The surface this binder covers is mostly strands and loops, with a stretch of helix, and it mixes nonpolar side chains with polar and charged ones. It belongs to a DUF2187 domain-containing protein from Bacillaceae, and the binder is a nanobody. Every structure and binding outcome here comes from computation rather than measurement.

Target sequence: MAKKNAKVGDLISFQRKDLLIEGEVVIVRDNSVIVKVSDEDKAKLDYETPRTVVKHSNYVIQPMVTA

Starting nanobody: QVQLVESGGGPVEAGGSLRLSCAASGRVDDNYRFAWFRQAPGKEREFLSVLNWYSGLTSIADSVKGRFTMSRDPAKITVYLQMNGLKPEDTAVYYCAAIRRLYLGGYYNENKYDDWGQGTQVTVSS

The predicted pose of the binder on its target:
Amino acid sequence: MAKKNAKVGDLISFQRKDLLIEGEVVIVRDNSVIVKVSDEDKAKLDYETPRTVVKHSNYVIQPMVTA
Amino acid sequence: QVQLVESGGGPVEAGGSLRLSCAASGRVDDNYRFAWFRQAPGKEREFLSVLNWYSGLTSIADSVKGRFTMSRDPAKITVYLQMNGLKPEDTAVYYCAAIRRLYLGGYYNENKYDDWGQGTQVTVSS
């Protein structure tokens, strides 16, 4: 379960406008993260930039697979 | 690399329902995404849905939103496509696909998926 907040560089998944959105955390704020999403998801969400804000309660941190 | 086997297709009357299954074998880890596509005669393959294996979150294509839903059973390593309110236009071969995520984006594009099932025929009569 999501007991901790994501860190810069983490990959997260969340639901936005009934879409599965995945993104890389670029900034961590007190109550949220700013994530970079794909250009395809930006277009589907009708966003001007490939960045969006996600509250800490609204995402799942994807597991990291070591190289 | 995983092997995928679809089942549950067949003839159905308009307005009816079907549930397609896609059983995966081989090594499936938390980095996998599973998708459903379909191809009607004379048409290009169409994206229907994608599921993140770890989070369980899904996207559904606008053309079938409200009628189709995607789900999974982790114990059986199986994904499903529940199809309700079927129309003759839904007649197609339905494909399950899988990719192990490497980078952001591209999940809607059939060319990104490495593993494909054989397909199962759905035929909707009027």

Residues are numbered sequentially along each chain, with no antibody scheme. All edits are to the nanobody, whose binding loops are CDR1, CDR2 and CDR3. Each mutant is made from, and compared with, the current lead, which at first is the starting design.

Q: Do leucine 57 to histidine and leucine 104 to tyrosine make a better binder?

A: Yes, the prediction is better. In CDR2, His57 keeps the leucine's contacts with target Ser13, Phe14, Gln15 and Leu20 and adds a hydrogen bond to Ser13. In CDR3, the larger Tyr104 still covers target Glu22, Gly23 and Val37 and also reaches Leu11, Glu24, Lys36 and Ser38. Both rings combine a packing surface with polar atoms, which plausibly suits this mixed surface, though their shares of the gain are unknown. This mutant becomes the current lead.

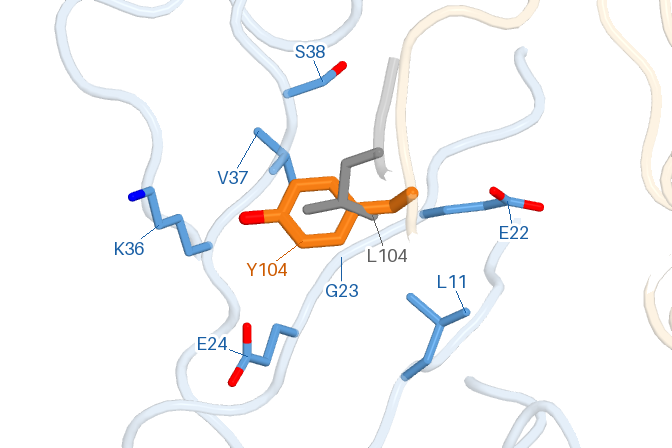
Leucine 104 to tyrosine near target Leu11, Glu22, Glu24 and Val37, with the old side chain gray, the new one orange and target residues blue. Each close-up shows one of several predicted models, with close polar atoms joined by dashes; the discussion ignores those that don't recur across predictions.

Q: Which binds more tightly, the current lead or a mutant with aspartate 29 to serine and aspartate 30 to threonine?

A: The lead is predicted to, by far. In its CDR1, Asp29 only grazes target Val65, while Asp30 rests on Pro63 and bonds through its backbone to Gln62. The mutant has no reliable pose, so neither edit can be singled out.

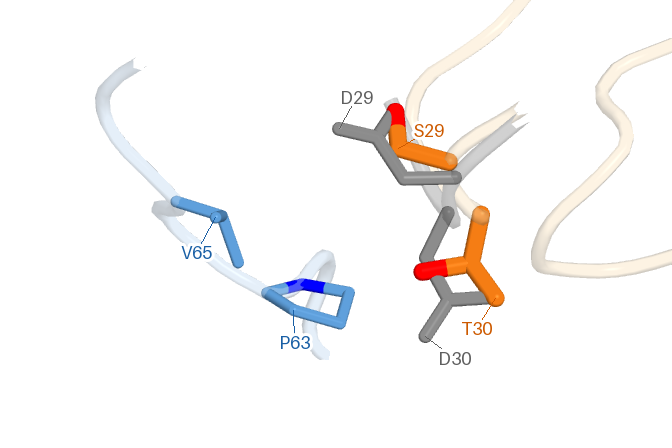
Aspartate 29 to serine and aspartate 30 to threonine, overlaid on the earlier pose beside target Pro63 and Val65.

Q: What verdict would you give tyrosine 54 to serine?

A: Unfavourable; predicted binding goes down. The CDR2 tyrosine lies against target Val60 and Pro63. Serine gives up that packing for a hydrogen bond to Gln62, and the binder's Asp30 loses its own bond there. A small polar group seems a poor substitute for a ring on this nonpolar patch.

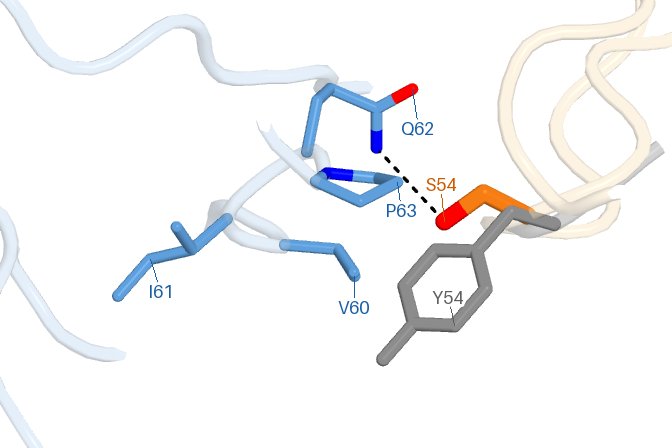
Tyrosine 54 to serine near target Val60, Gln62 and Pro63.

Q: Would you expect tyrosine 107 to aspartate to help the binder engage?

A: No, it should hinder engagement severely. Tyr107 in CDR3 packs against target Leu20 and Glu22 and hydrogen-bonds to Asp41. The mutant cannot be placed with confidence, perhaps because it removes the ring and brings a negative charge near acidic target residues.

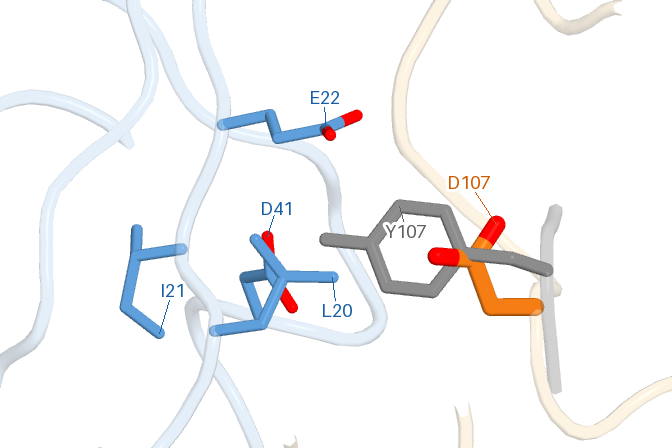
Tyrosine 107 to aspartate, overlaid on the earlier pose near target Leu20, Glu22 and Asp41.

Q: What would you expect from arginine 33 to histidine?

A: Expect stronger binding, probably. Arg33 in CDR1 forms a salt bridge with target Glu22, whereas histidine hydrogen-bonds to that glutamate and packs against it. A compact ring may fit here better than a long, flexible side chain, even at the cost of a charge pair. The edit joins the current lead.

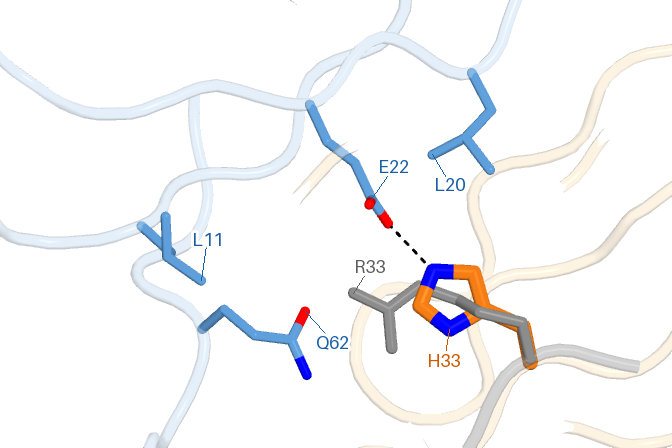
Arginine 33 to histidine near target Leu20, Glu22 and Gln62.

Q: Is a mutant with serine 59 to glutamate and tyrosine 104 to glutamine a stronger binder than the current lead?

A: No, it is predicted to be far weaker. Ser59 in CDR2 touches target Leu19 and bonds to the Leu20 backbone, while Tyr104 covers a broad patch around Gly23. No dependable pose emerges for the mutant. Added bulk and charge at 59, the missing ring at 104, or both could be responsible.

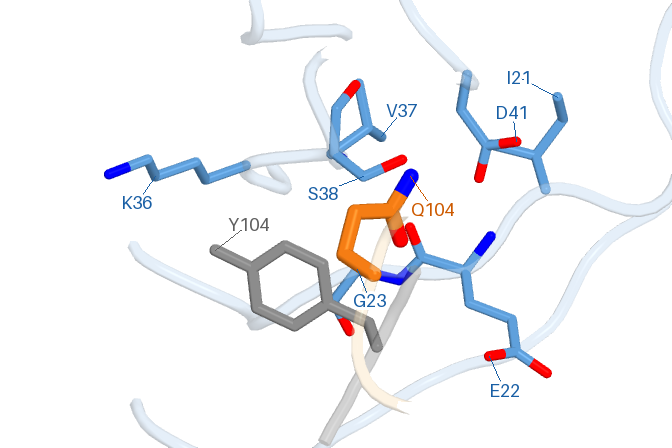
Tyrosine 104 to glutamine, overlaid on the earlier pose near target Glu22, Gly23, Val37 and Ser38.

Q: Does serine 55 to arginine make a better binder?

A: No, the prediction is much poorer. This CDR2 serine hydrogen-bonds to target Ser13 and sits against Val60. With arginine the pose becomes uncertain, which suggests that the spot cannot accommodate a long, charged side chain.

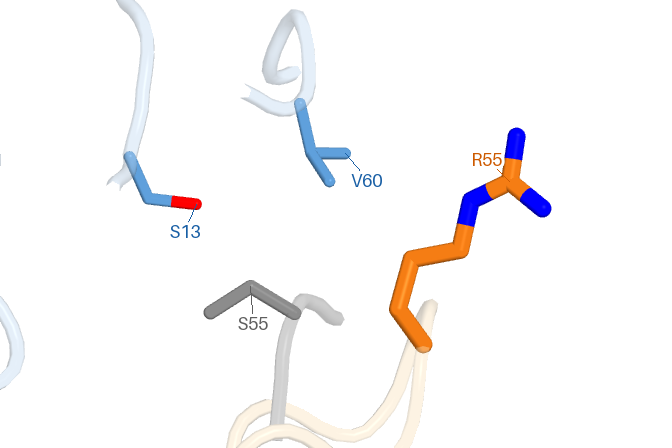
Serine 55 to arginine beside target Ser13 and Val60.

Q: Which binds more tightly, the current lead or a mutant with tyrosine 104 to leucine and glycine 105 to serine?

A: The lead, by a wide predicted margin. Leu104 makes a backbone hydrogen bond to target Glu22 but loses the tyrosine's broad packing. Ser105, like the glycine, only brushes Ser38 and Glu40. Leucine did pack here in the starting design, so the serine may also be disturbing CDR3.

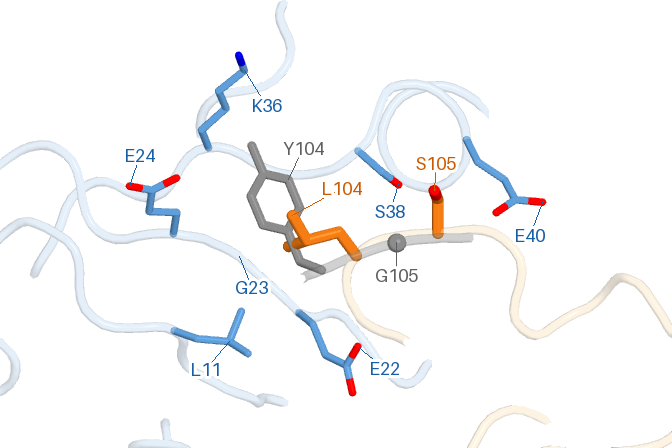
Tyrosine 104 to leucine and glycine 105 to serine near target Glu22, Gly23, Ser38 and Glu40.

Q: What verdict would you give tyrosine 54 to phenylalanine with glycine 105 to asparagine?

A: Strongly unfavourable for predicted binding. Tyr54 lies on target Val60, Gln62 and Pro63, while Gly105 makes little contact. The mutant yields no trustworthy pose. Phenylalanine keeps the ring, so the loss of glycine's backbone freedom is a suspect, but the missing hydroxyl cannot be ruled out.

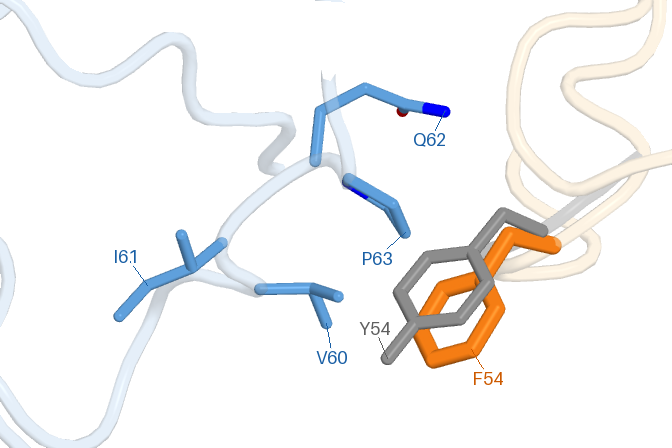
Tyrosine 54 to phenylalanine, overlaid on the earlier pose near target Val60, Gln62 and Pro63.

Q: Would you expect histidine 57 to leucine with tyrosine 103 to histidine to help?

A: No, they should hinder engagement. Leu57 retains the packing but cannot make histidine's hydrogen bonds to target Ser13 and the Phe14 backbone. In CDR3, Tyr103 skims target Leu11 and Glu22, and His103 has no lasting contact. The lost bonds are a plausible cause, though either edit may contribute.

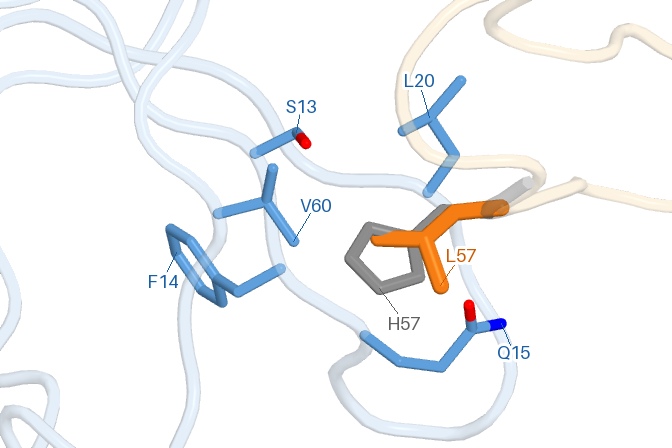
Histidine 57 to leucine near target Ser13, Phe14, Gln15 and Leu20.

Q: What would you expect from asparagine 31 to threonine with tyrosine 104 to glutamine?

A: Expect much weaker binding. In CDR1, Thr31 settles on target Val65, which the asparagine only grazes. Gln104, however, keeps just a faint touch on Ser38 where tyrosine covers a whole patch. That loss probably matters, although the glutamine is not tested alone.

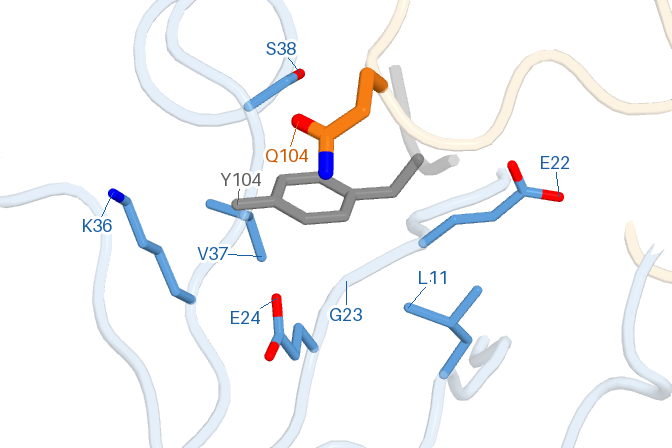
Tyrosine 104 to glutamine near target Leu11, Glu22, Val37 and Ser38.

Q: Is a mutant with only aspartate 30 to threonine stronger than the current lead?

A: No, they are predicted to be equivalent. Threonine preserves the backbone bond to target Gln62 and the packing on Pro63, neither of which needs a charge. This hints that the edit at 29 contributed to the earlier pair's decline, although the lead has changed since. The edit is not kept.

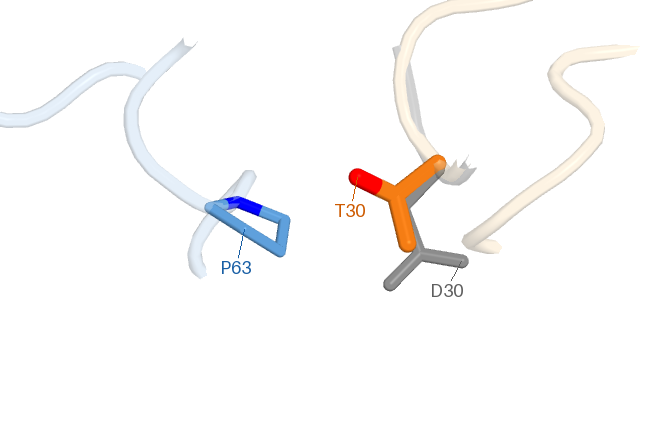
Aspartate 30 to threonine beside target Pro63.

Q: Does tyrosine 103 to phenylalanine make a better binder?

A: No, the prediction is poorer. Phenylalanine packs against target Leu11, which the tyrosine barely reaches, and the binder's His57 gains contact with Val60. These added contacts do not explain the decline.

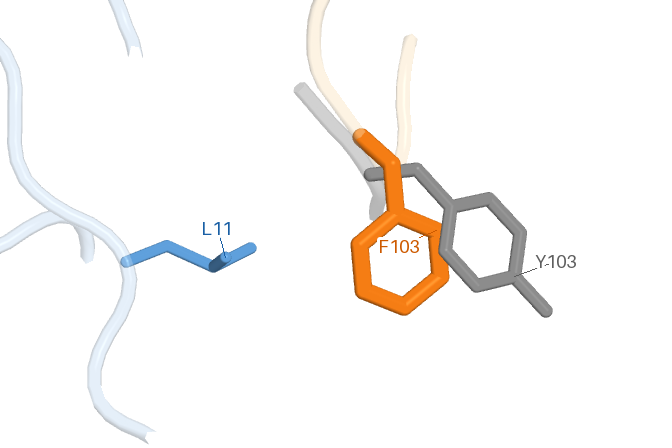
Tyrosine 103 to phenylalanine beside target Leu11.

Q: Which binds more tightly, the current lead or a mutant with aspartate 30 to threonine and tyrosine 103 to threonine?

A: The mutant is predicted to. Thr30 keeps the aspartate's contacts, and Thr103 scarcely meets target Leu11. Elsewhere, the binder's Asn31 and Arg100 gain hydrogen bonds to the backbone of target Val65, and His57 reaches Val60. Since Thr30 alone is neutral, the gain likely comes from Thr103 or the combination, perhaps by letting the loops settle differently. Both edits join the current lead.

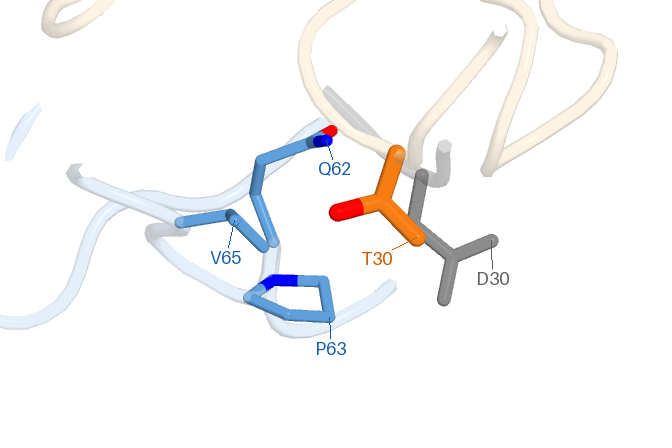
Aspartate 30 to threonine near target Gln62, Pro63 and Val65.

Q: What verdict would you give serine 59 to glutamine?

A: Very unfavourable; predicted binding falls sharply. Glutamine keeps the serine's contacts and adds packing on target Leu20. But the binder's Thr58, His57 and Asn31 lose hydrogen bonds to the backbones of target Leu20, Phe14 and Val65, respectively. The longer side chain may push CDR2 out of alignment.

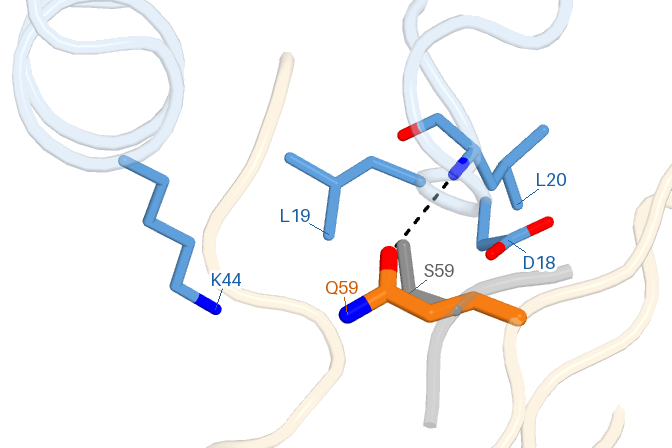
Serine 59 to glutamine near target Asp18, Leu19 and Leu20.

Q: Would you expect asparagine 52 to threonine with serine 55 to asparagine to help?

A: No, they should hinder engagement. In CDR2, Thr52 still bonds to target Gln62 but loses the asparagine's bond to Glu22 and its packing on Leu20. Asn55 leaves Ser13 and Val60 for bonds to Gln62 and the Ile61 backbone. Several CDR1 contacts also disappear, so the rearranged network appears to fit less well.

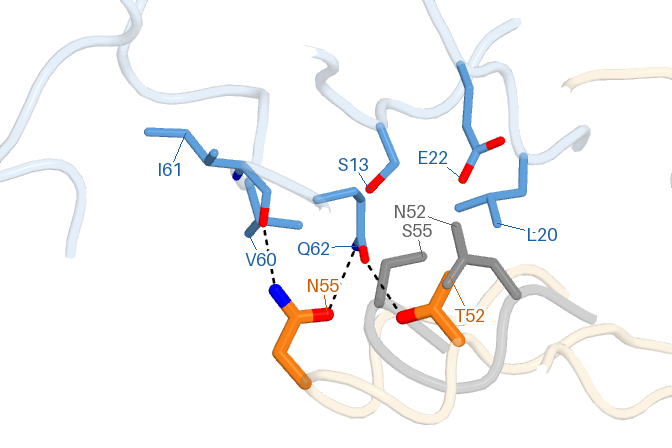
Asparagine 52 to threonine and serine 55 to asparagine near target Ser13, Glu22, Ile61 and Gln62.

Q: What would you expect from threonine 30 to serine with glycine 106 to proline?

A: Expect weaker binding, likely. Ser30 keeps the threonine's contacts. In CDR3, proline has no backbone hydrogen to donate, and it merely packs on target Glu40 where glycine forms a hydrogen bond. Neighbouring Tyr107 also loses its bonds to target Asp41 and the Leu20 backbone. Proline is the likelier cause, though it is not isolated.

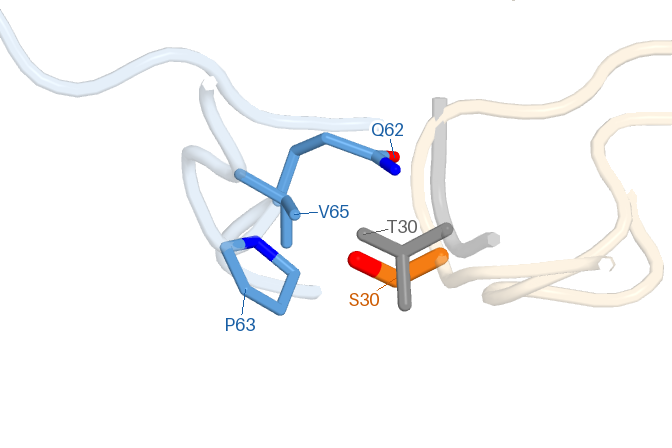
Threonine 30 to serine near target Gln62, Pro63 and Val65.

Q: Is the histidine 57 to aspartate mutant stronger than the current lead?

A: No, it is predicted to be far weaker. Histidine packs along target Ser13 to Gln15 and against Leu20 and Val60, bonding to Ser13 and the Phe14 backbone. Aspartate makes only glancing contact, and CDR1 loosens too. A salt bridge from the binder's Lys65 to target Asp18 appears, but a short, charged residue seems unable to fill the site.

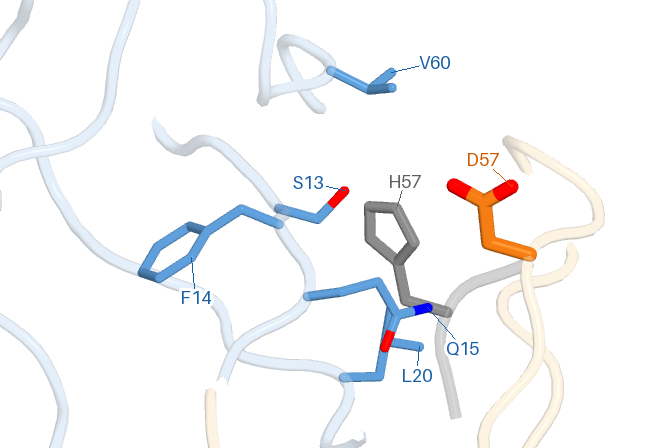
Histidine 57 to aspartate near target Ser13, Phe14, Gln15, Leu20 and Val60.

Q: Do tyrosine 54 to aspartate and tyrosine 107 to phenylalanine make a better binder?

A: No, the prediction is much poorer. Aspartate removes the ring that lies on target Val60 and Pro63, and phenylalanine lacks the hydroxyl available for Tyr107's bonds to Asp41 and the Leu20 backbone. With no credible pose for the mutant, the two effects cannot be separated.

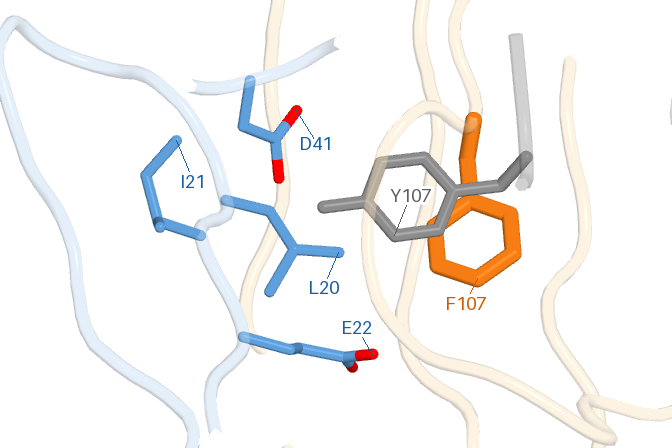
Tyrosine 107 to phenylalanine, overlaid on the earlier pose near target Leu20, Glu22 and Asp41.

The best design overall carries Thr30, His33, His57, Thr103 and Tyr104. It is predicted to bind far better than the start, and its interface is modelled with confidence.

Final nanobody: QVQLVESGGGPVEAGGSLRLSCAASGRVDTNYHFAWFRQAPGKEREFLSVLNWYSGHTSIADSVKGRFTMSRDPAKITVYLQMNGLKPEDTAVYYCAAIRRLTYGGYYNENKYDDWGQGTQVTVSS

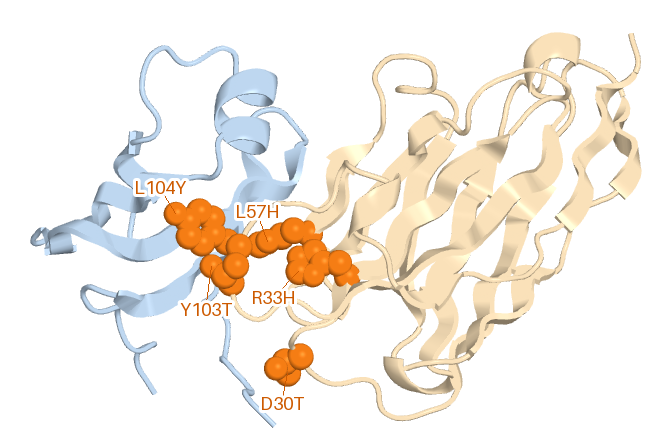
The whole final complex, with the target pale blue, the binder pale orange and the side chains that differ from the start as orange spheres.

For this target, the predictions favor rings that both pack and offer polar atoms. The binder's His57 covers target Ser13 to Gln15, and His33 meets Glu22. Tyr54 lies on target Val60 and Pro63, Tyr104 spans the patch from Leu11 to Ser38, and Tyr107 links Leu20 and Glu22 with Asp41. Around these, the predictions favor small serines at binder positions 55 and 59 and asparagine at 52, which maintain CDR2's hydrogen bonds. Position 30 tolerates aspartate or threonine, and threonine at 103, tested alongside Thr30, fares better than the aromatic residues.

The predictions argue against aspartate in place of the rings at 54, 57 or 107, and against long side chains at 55 or 59. They also favor keeping the glycines at 105 and 106, although these are only changed alongside other edits. Above all, they discourage gaining a local contact at the expense of the hydrogen bonds that hold the binder's loops to the target's backbone.